# Nanobody mutations against a bacterial sugar N-acetyltransferase

The binder covers a surface where the target's N-terminal strand, a nearby loop and neighbouring helices meet, mixing exposed backbone, hydrophobic side chains and charged groups. The target is UDP-4-amino-4,6-dideoxy-N-acetyl-beta-L-altrosamine N-acetyltransferase, and the binder is a nanobody (VHH). Every structure, gain and loss described here is a computational estimate, not a measurement.

Target sequence: MPRREDCRLRPVAEDDLELVLNWRNSERIRRNMYGDHIISMEEHKAWFNRLKDDSSAVYLLFEVCQTPVGMVYFTDIDRKNSKCFWGFYLGEDNLPRGTGTILGVSGMEYAFEILQIRKLCGEAFQFNSASVKFFQKLGFAREGHFVRHVLKEGVYEDVISFALFKDCWQDRRNELERTAFHV

Starting binder: QVQLVETGGGLVQPGGSLRLSCTASGFTFSDYFENWVRQAPGKGLEWLSLIFVQGSITSYADSVKGRFTISRDNAKNTLYLQMNSLQPDDTAVYFCARSPFIKFRRKLESLDHWGQGTQVTVSS

Predicted structure:
């Protein structure tokens, strides 16, 4: 059971690129991403180098006891409208129960307290029922349903969109912390 | 040896401006979040601002948002704080501090090395 003092978020560094690439290319993770192809190390390094100048994205490793176990990232950061999209995943499937909830709640803290955004947006394929249920568990409201929106393995898949506002999150943040660290 | 050294403090009139600098050595500056923190006389530490490793993303406490601007120059290993519209209650010792990571709800606990601080006094 991960404890609060053992959990932290840090920037992706060059030494993490092989680990992150292996996670992203695994079928378990890749299957739920918009991009479906196997990413080469060259593409991955190019992406990492572009992050250095990209004011619209933040990619963070989630660590438990100083060991990277997952990712949380924020994209399309819009300072004018104080909103962004987010995503996260656990890198391994053998982690203690509750680790994914801690990652999600930690990412929400980061978005609202560190990035200081007003509106946190997420998307999931309709077939990804675990993520759809998880957004609802975290208090996100469904904002949209995009019918036959994205081509995945020869099929146009539906996408569900979700959002959470800072004021709604502030009302629940202590409950979310208890859910994450006391389950 | 990790070092962070603040300069640029001093006496300024209300409504004035001041620019603080923090020069880093002994570590890879671009691998760390950088922060400004202050301590007013008789008060606890107040986190003010954070800047991401590449300098493109910044965050501010409500007490300084709109008046203070954090920036960094990774080529010069230097962190900056531009302070405008200063008020007497901005009087404090100002510290730069680095963080390799962010702990859940514990901004100050994420700071692993601190400068010695520079005094800023806002007075008529």
């Amino acid at each position: 059971m991960p404890r609060r003092e053992d959990c932290r978020l840090r920037p992706v560094a060059e030494d993490d690129l092989e680990l992150v690439l292996n996670w992203r290319n695994s079928e378990r993770i890749r299957r739920n991403m918009y991009g479906d192809h196997i990413i080469s190390m060259e593409e991955h390094k190019a992406w990492f180098n572009r992050l250095k100048d990209d004011s619209s994205a933040v990619y963070l490793l989630f660590e438990v006891c100083q060991t990277p176990v997952g990712m949380v990232y924020f994209t399309d950061i819009d300072r004018k409208n104080s909103k962004c999209f987010w995503g996260f995943y656990l890198g391994e499937d053998n982690l203690p129960r509750g680790t994914g909830t801690i990652l999600g709640v930690s990412g929400m803290e980061y978005a609202f307290e560190i990035l200081q955004i007003r509106k946190l947006c997420g998307e999931a394929f309709q077939f990804n029922s675990a993520s759809v249920k998880f957004f609802q568990k975290l208090g996100f409201a469904r904002e949209g349903h995009f019918v036959r929106h994205v081509l995945k393995e020869g099929v146009y898949e539906d996408v569900i969109s979700f959002a959470l506002f800072k004021d709604c999150w502030q009302d629940r943040r202590n409950e979310l912390e208890r859910t994450a660290f006391h389950v | 040896q990790v070092q962070l050294v603040e300069t640029g403090g001093g006496l300024v009139q209300p409504g004035g401006s001041l620019r603080l600098s923090c020069t880093a050595s002994g570590f890879t500056f671009s691998d760390y979040f950088e922060n400004w923190v202050r301590q007013a006389p008789g008060k606890g530490l107040e986190w003010l601002s954070l800047i991401f490793v590449q300098g493109s993303i910044t965050s501010y406490a409500d007490s300084v948002k709109g008046r203070f601007t954090i920036s960094r120059d990774n080529a010069k290993n230097t962190l900056y704080l531009q302070m405008n519209s200063l008020q007497p209650d901005d009087t404090a010792v100002y510290f730069c501090a680095r963080s390799p990571f962010i702990k859940f709800r514990r901004k100050l606990e994420s700071l692993d090395h601190w400068g010695q601080g520079t005094q800023v006094t806002v007075s008529s």

Residues are numbered sequentially along each chain, without an antibody numbering scheme. Each design is made from the running best, initially the starting binder.

## Serine 59 to lysine

Changing serine 59 to lysine gives a far poorer predicted binder than the start. In the binder's CDR2, Ser59 hydrogen-bonds to target Gln116 and the backbone of target Ile114. The mutant has no reliable modelled position, perhaps because lysine is too long for a site so near the target backbone.

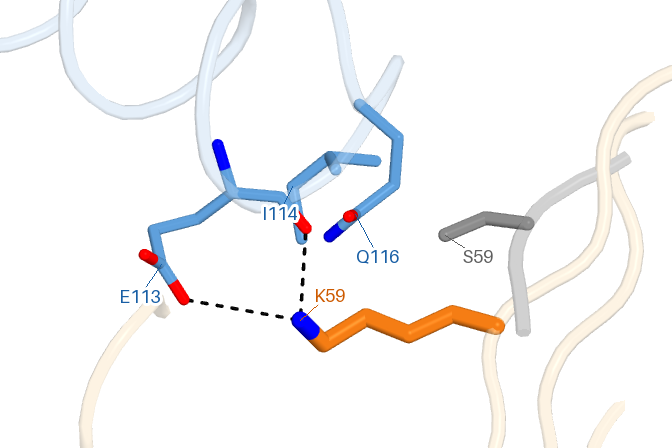
Serine 59 to lysine beside target Glu113, Ile114 and Gln116, with the old side chain gray, the new one orange and target residues blue. Here and below, any dashes link polar atoms that lie close in one sampled model; some don't hold up in repeat predictions, and the text doesn't count them.

## Phenylalanine 104 to valine

With phenylalanine 104 to valine, the design scores below the running best. This CDR3 ring lies against target Arg4, Val105, Ser106, Glu109, Glu177 and Phe181, whereas valine meets Glu109, Tyr110, Glu113 and Ile114. Binder Arg105 loses its hydrogen bond to target Asn174 and its packing against Glu109. New polar contacts from binder Lys103 and Arg105 apparently do not compensate.

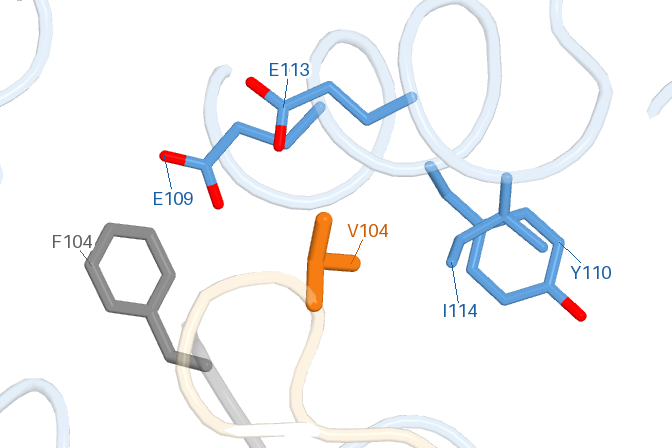
Phenylalanine 104 to valine near target Glu109, Tyr110, Glu113 and Ile114, with the old binder overlaid on the new pose.

## Phenylalanine 104 to arginine

Phenylalanine 104 to arginine is predicted to be very harmful, and no dependable complex emerges. The mutation puts a positive charge where the ring touches target Val105, Phe181 and Arg4, a setting that probably suits a nonpolar group despite the glutamates nearby.

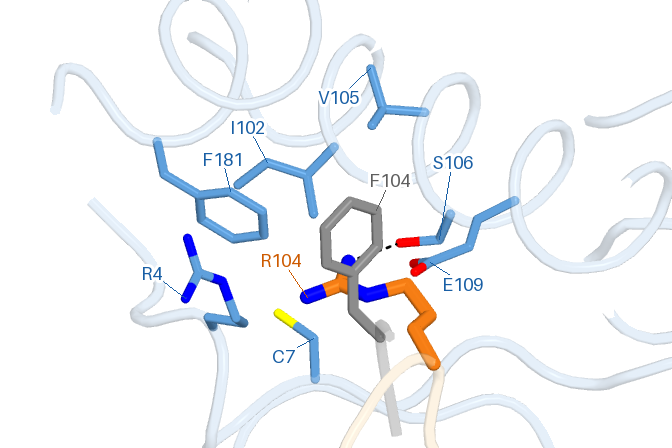
Phenylalanine 104 to arginine among target Arg4, Val105, Glu109 and Phe181.

## Phenylalanine 33 to alanine, serine 56 to glycine, isoleucine 102 to valine

Together, phenylalanine 33 to alanine, serine 56 to glycine and isoleucine 102 to valine score far below the running best. The original residues, one in each CDR, touch target Pro11, Ser55 and Ile114 respectively, and binder Ile102 also pairs its backbone with that of target Leu9. The mutant cannot be placed with confidence. All three side chains shrink, so lost packing is plausible, but their effects cannot be separated.

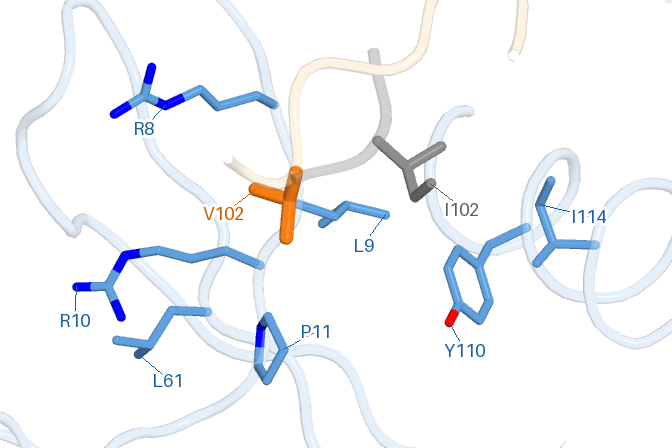
Isoleucine 102 to valine near target Leu9, Tyr110 and Ile114, with the variant overlaid on the earlier pose.

## Valine 53 to methionine

Changing valine 53 to methionine gives a better predicted binder, which becomes the running best. Both side chains rest against target Pro11 from CDR2. The only new contact brings binder Lys65 near the like charge of target Lys166, so the contacts do not explain the gain.

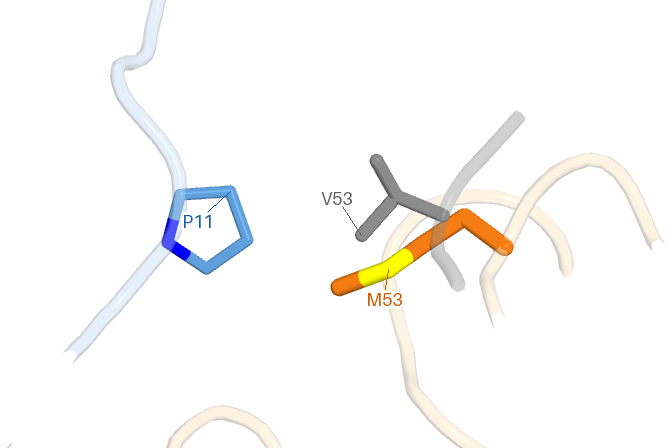
Valine 53 to methionine beside target Pro11.

## Glycine 55 to asparagine

Glycine 55 to asparagine is predicted to be helpful and is carried forward with Met53. Neither residue holds a lasting contact with the target. Asparagine might restrict the flexibility of CDR2, but the contacts offer no explanation.

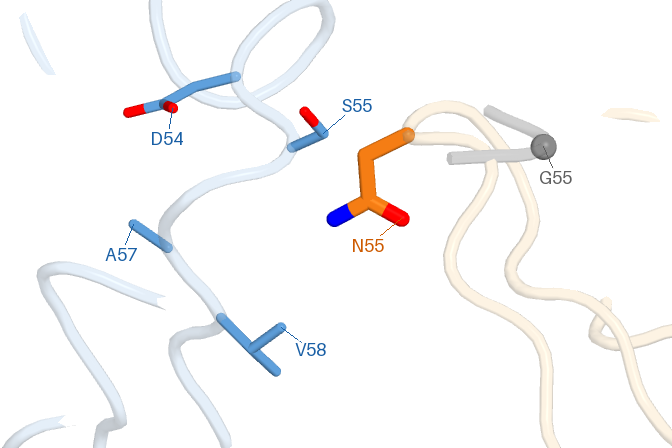
Glycine 55 to asparagine near target Asp54, Ser55, Ala57 and Val58, with the old binder overlaid on the new pose.

## Phenylalanine 104 to arginine, with Met53 and Asn55

On the updated binder, phenylalanine 104 to arginine scores far below the running best. The ring has the same target neighbours as before, and replacing it again leaves the binding mode uncertain. The CDR2 mutations do not appear to make a charge here any more acceptable.

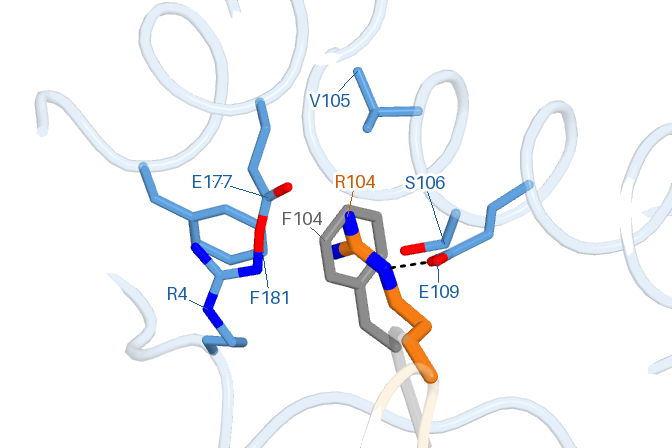
Phenylalanine 104 to arginine among target Arg4, Val105, Glu177 and Phe181.

## Serine 59 to arginine

Serine 59 to arginine is predicted to be very harmful. Serine fits against target Ile114 and Gln116 and hydrogen-bonds to the Ile114 backbone, while the arginine design finds no convincing placement. As with lysine, length or charge could be responsible.

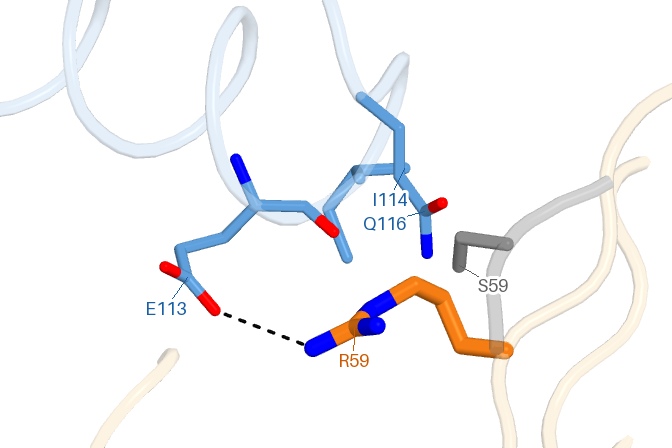
Serine 59 to arginine beside target Glu113, Ile114 and Gln116.

## Phenylalanine 52 to leucine, lysine 103 to tyrosine, phenylalanine 104 to valine

Combining phenylalanine 52 to leucine, lysine 103 to tyrosine and phenylalanine 104 to valine scores above the running best, and all three are kept. Binder position 52 trades target Val58, Tyr110, Ile114 and Leu115 for Pro11. Where Lys103 only grazes the target, Tyr103 lies against target Arg8 and hydrogen-bonds to the backbone of Glu5. Binder Val104 settles against target Glu109, Tyr110, Glu113 and Ile114.

In CDR2, Gln54 and Asn55 gain hydrogen bonds to the target backbone at Asp53 and Ala57 respectively. Since Val104 alone is predicted to harm the starting binder, its effect may depend on the surrounding sequence, or the other mutations may outweigh its cost.

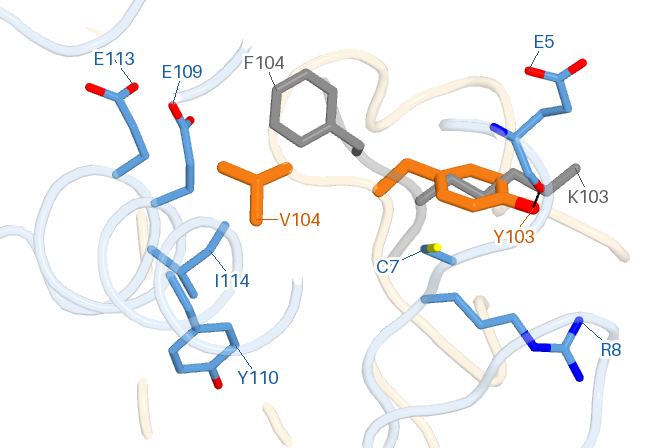
Phenylalanine 104 to valine and lysine 103 to tyrosine near target Glu5, Arg8, Tyr110 and Ile114, with the old binder overlaid on the new pose.

## Asparagine 55 to histidine

Changing asparagine 55 to histidine gives a poorer predicted binder. Asparagine nestles against target Asp53 and Asp54 and hydrogen-bonds to the backbones of Asp54 and Ala57. Histidine keeps the Ala57 bond but shifts toward target Leu51 and Val58. Target Asp53 loses both its backbone bond with binder Gln54 and its salt bridge with binder Arg72, suggesting that the ring disturbs the fit of the whole loop.

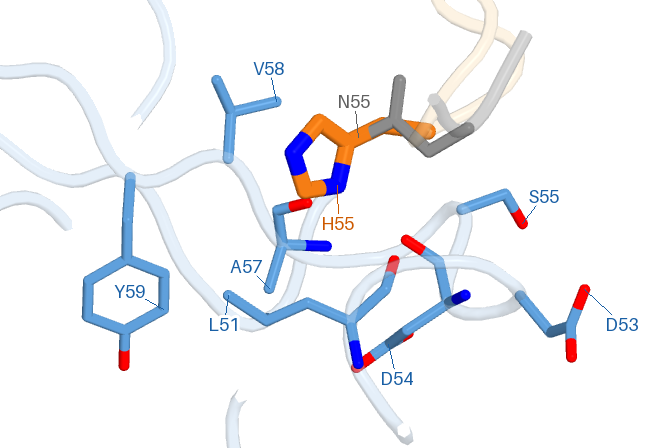
Asparagine 55 to histidine near target Leu51, Asp53, Asp54 and Ala57.

## Isoleucine 57 to leucine, isoleucine 102 to phenylalanine, arginine 105 to serine

The design with isoleucine 57 to leucine, isoleucine 102 to phenylalanine and arginine 105 to serine scores far below the running best. Beforehand, binder Ile57 touches target Val58 and Leu115, binder Ile102 touches target Tyr110 and Ile114, and binder Arg105 forms salt bridges with target Glu109 and Glu177. The mutant yields no trustworthy structure. Altered hydrophobic shapes and lost charge pairing could each contribute.

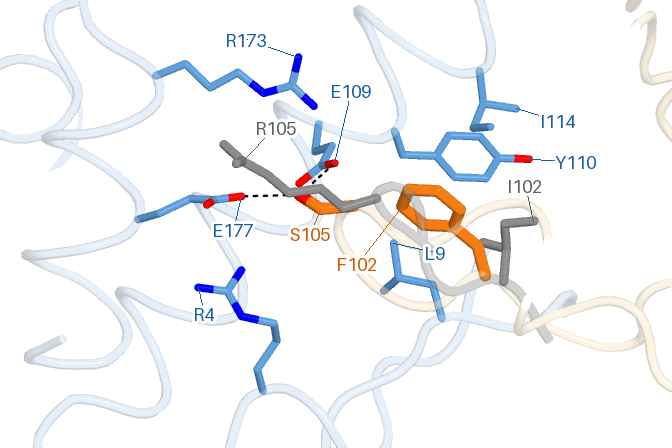
Arginine 105 to serine and isoleucine 102 to phenylalanine near target Glu109, Tyr110, Ile114 and Glu177.

## Isoleucine 57 to tyrosine, tyrosine 103 to lysine, arginine 106 to histidine

Together, isoleucine 57 to tyrosine, tyrosine 103 to lysine and arginine 106 to histidine make a far poorer predicted binder. They enlarge the side chain beside target Val58 and Leu115, remove the ring on target Arg8, and replace the residue touching target Arg4. With the resulting complex unresolved, no single cause can be assigned.

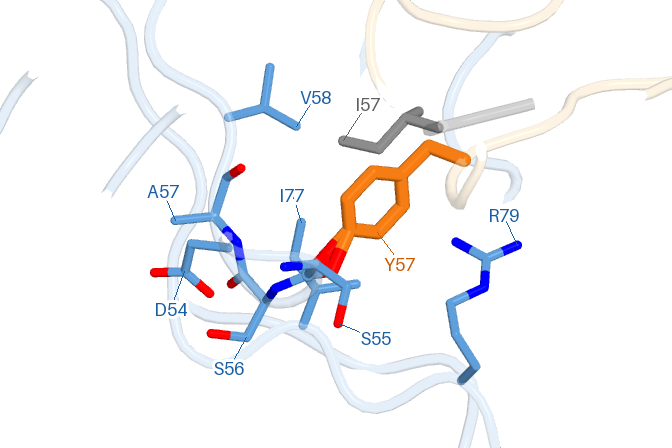
Isoleucine 57 to tyrosine near target Val58, Ile77 and Arg79.

## Arginine 105 to asparagine

Arginine 105 to asparagine is predicted to be harmful. Arginine reaches from CDR3 to form salt bridges with target Glu109 and Glu177 and a hydrogen bond with Asn174, whereas asparagine merely brushes target Arg4. A long, positive side chain seems worthwhile here even with target Arg173 close by.

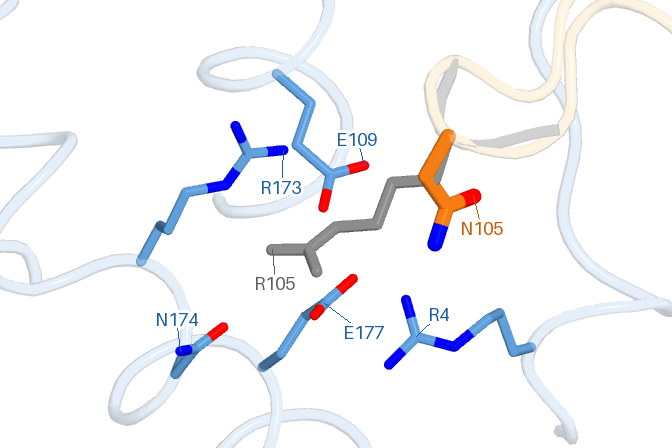
Arginine 105 to asparagine near target Arg4, Glu109, Asn174 and Glu177.

## Phenylalanine 101 to tyrosine, isoleucine 102 to phenylalanine, tyrosine 103 to phenylalanine

Combining phenylalanine 101 to tyrosine, isoleucine 102 to phenylalanine and tyrosine 103 to phenylalanine scores far below the running best. Tyr101 adds a hydrogen bond to target Arg8, while Phe103 loses the one to target Glu5. Phe102 keeps its backbone pairing and spreads onto target Leu9 and Glu109, but binder Val104 loses target Tyr110, Glu113 and Ile114. The ring at 102 may displace the valine, although this design does not isolate that effect.

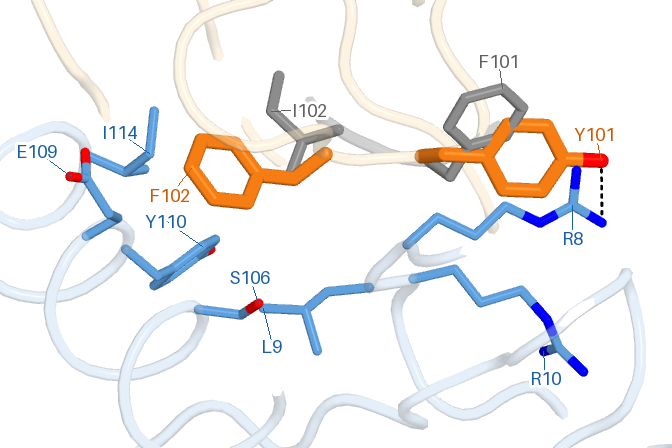
Isoleucine 102 to phenylalanine and phenylalanine 101 to tyrosine near target Arg8, Leu9, Tyr110 and Ile114.

## Serine 59 to methionine

Changing serine 59 to methionine gives a far poorer predicted binder. In the running best, serine hydrogen-bonds to target Gln116 and the backbones of Glu113 and Ile114. The mutant has no well-defined position on the target. Because methionine is neutral, charge alone is unlikely to explain the results at this site.

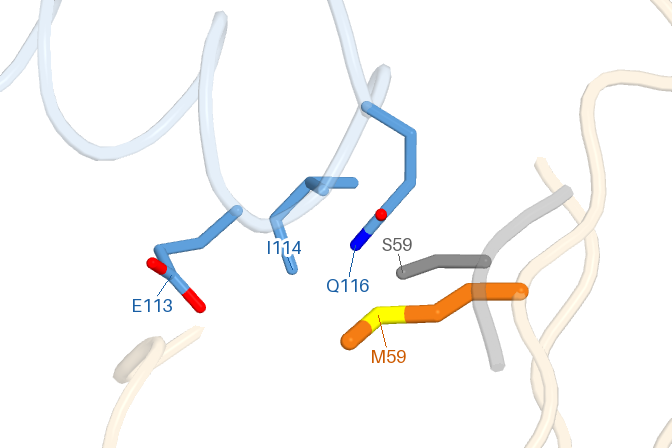
Serine 59 to methionine beside target Glu113, Ile114 and Gln116.

## Glutamine 54 to methionine, asparagine 55 to glutamine, valine 104 to isoleucine

Glutamine 54 to methionine, asparagine 55 to glutamine and valine 104 to isoleucine are jointly predicted to be very harmful. The two CDR2 residues give up hydrogen bonds to the target backbone at Val12, Asp53, Asp54 and Ala57, leaning instead on Phe48, Leu51 and Lys52. Binder Arg72 loses its salt bridge, and position 104 exchanges target Ile114 for Leu9. Loss of the polar network is a plausible cause, though each mutation's share is unknown.

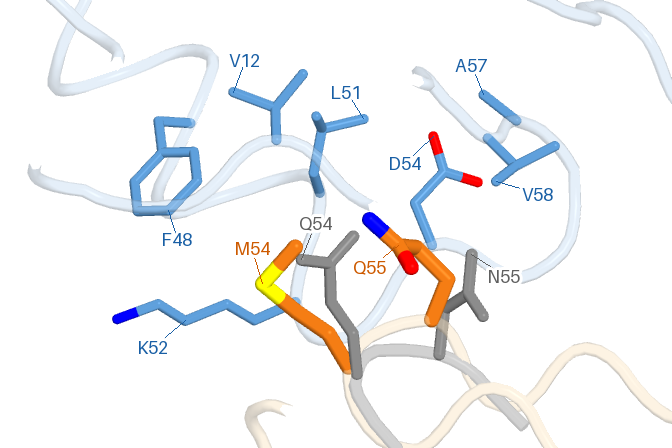
Asparagine 55 to glutamine and glutamine 54 to methionine near target Val12, Phe48, Leu51 and Asp54.

## Serine 59 to tyrosine

With serine 59 to tyrosine, the design scores far below the running best and gives no credible complex. Tyrosine retains a hydroxyl, but its ring probably holds that group too far out to reproduce serine's bonds to target Glu113, Ile114 and Gln116. Greater size is common to every replacement tried here.

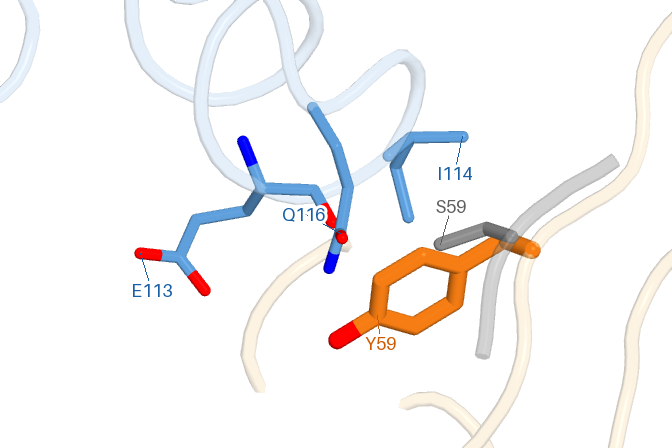
Serine 59 to tyrosine beside target Glu113, Ile114 and Gln116.

## The mutations carried forward

The best design overall carries valine 53 to methionine, glycine 55 to asparagine, phenylalanine 52 to leucine, lysine 103 to tyrosine and phenylalanine 104 to valine. It is a far better predicted binder than the start, with an interface modelled at moderate confidence.

Final binder: QVQLVETGGGLVQPGGSLRLSCTASGFTFSDYFENWVRQAPGKGLEWLSLILMQNSITSYADSVKGRFTISRDNAKNTLYLQMNSLQPDDTAVYFCARSPFIYVRRKLESLDHWGQGTQVTVSS

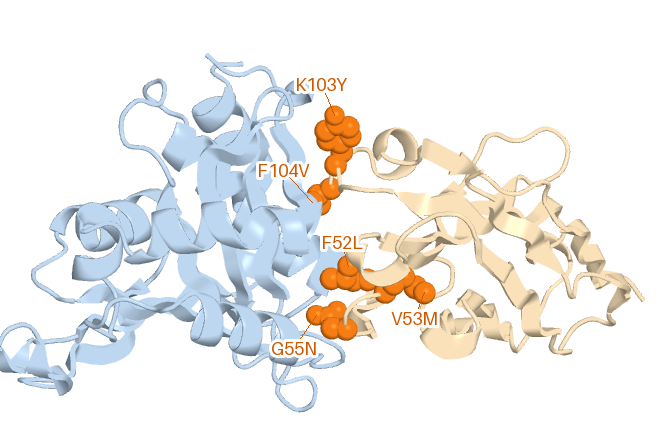
The whole final complex, with the target pale blue, the binder pale orange and side chains that differ from the start as orange spheres.

## What the predictions favor

In CDR3, the predictions favor aromatic residues at 101 and 103 against target Arg8, with Ile102 between them pairing with the target strand. Position 104 suits a hydrophobic side chain, with valine favored only alongside other mutations. Position 105 favors arginine, which reaches target Glu109 and Glu177.

In CDR2, the clearest preference is for a small hydrogen-bonding serine at 59. Polar Gln54 and Asn55 engage the target backbone, supported by the salt bridge from framework Arg72, while Leu52 and Ile57 supply hydrophobic contact. Methionine is favored over valine at 53 for reasons that remain unclear.

The predictions argue against large side chains at binder position 59, arginine at 104, a short neutral residue at 105 and histidine at 55. Replacing Ile57 or Ile102 also looks risky, although that evidence comes only from combined mutations.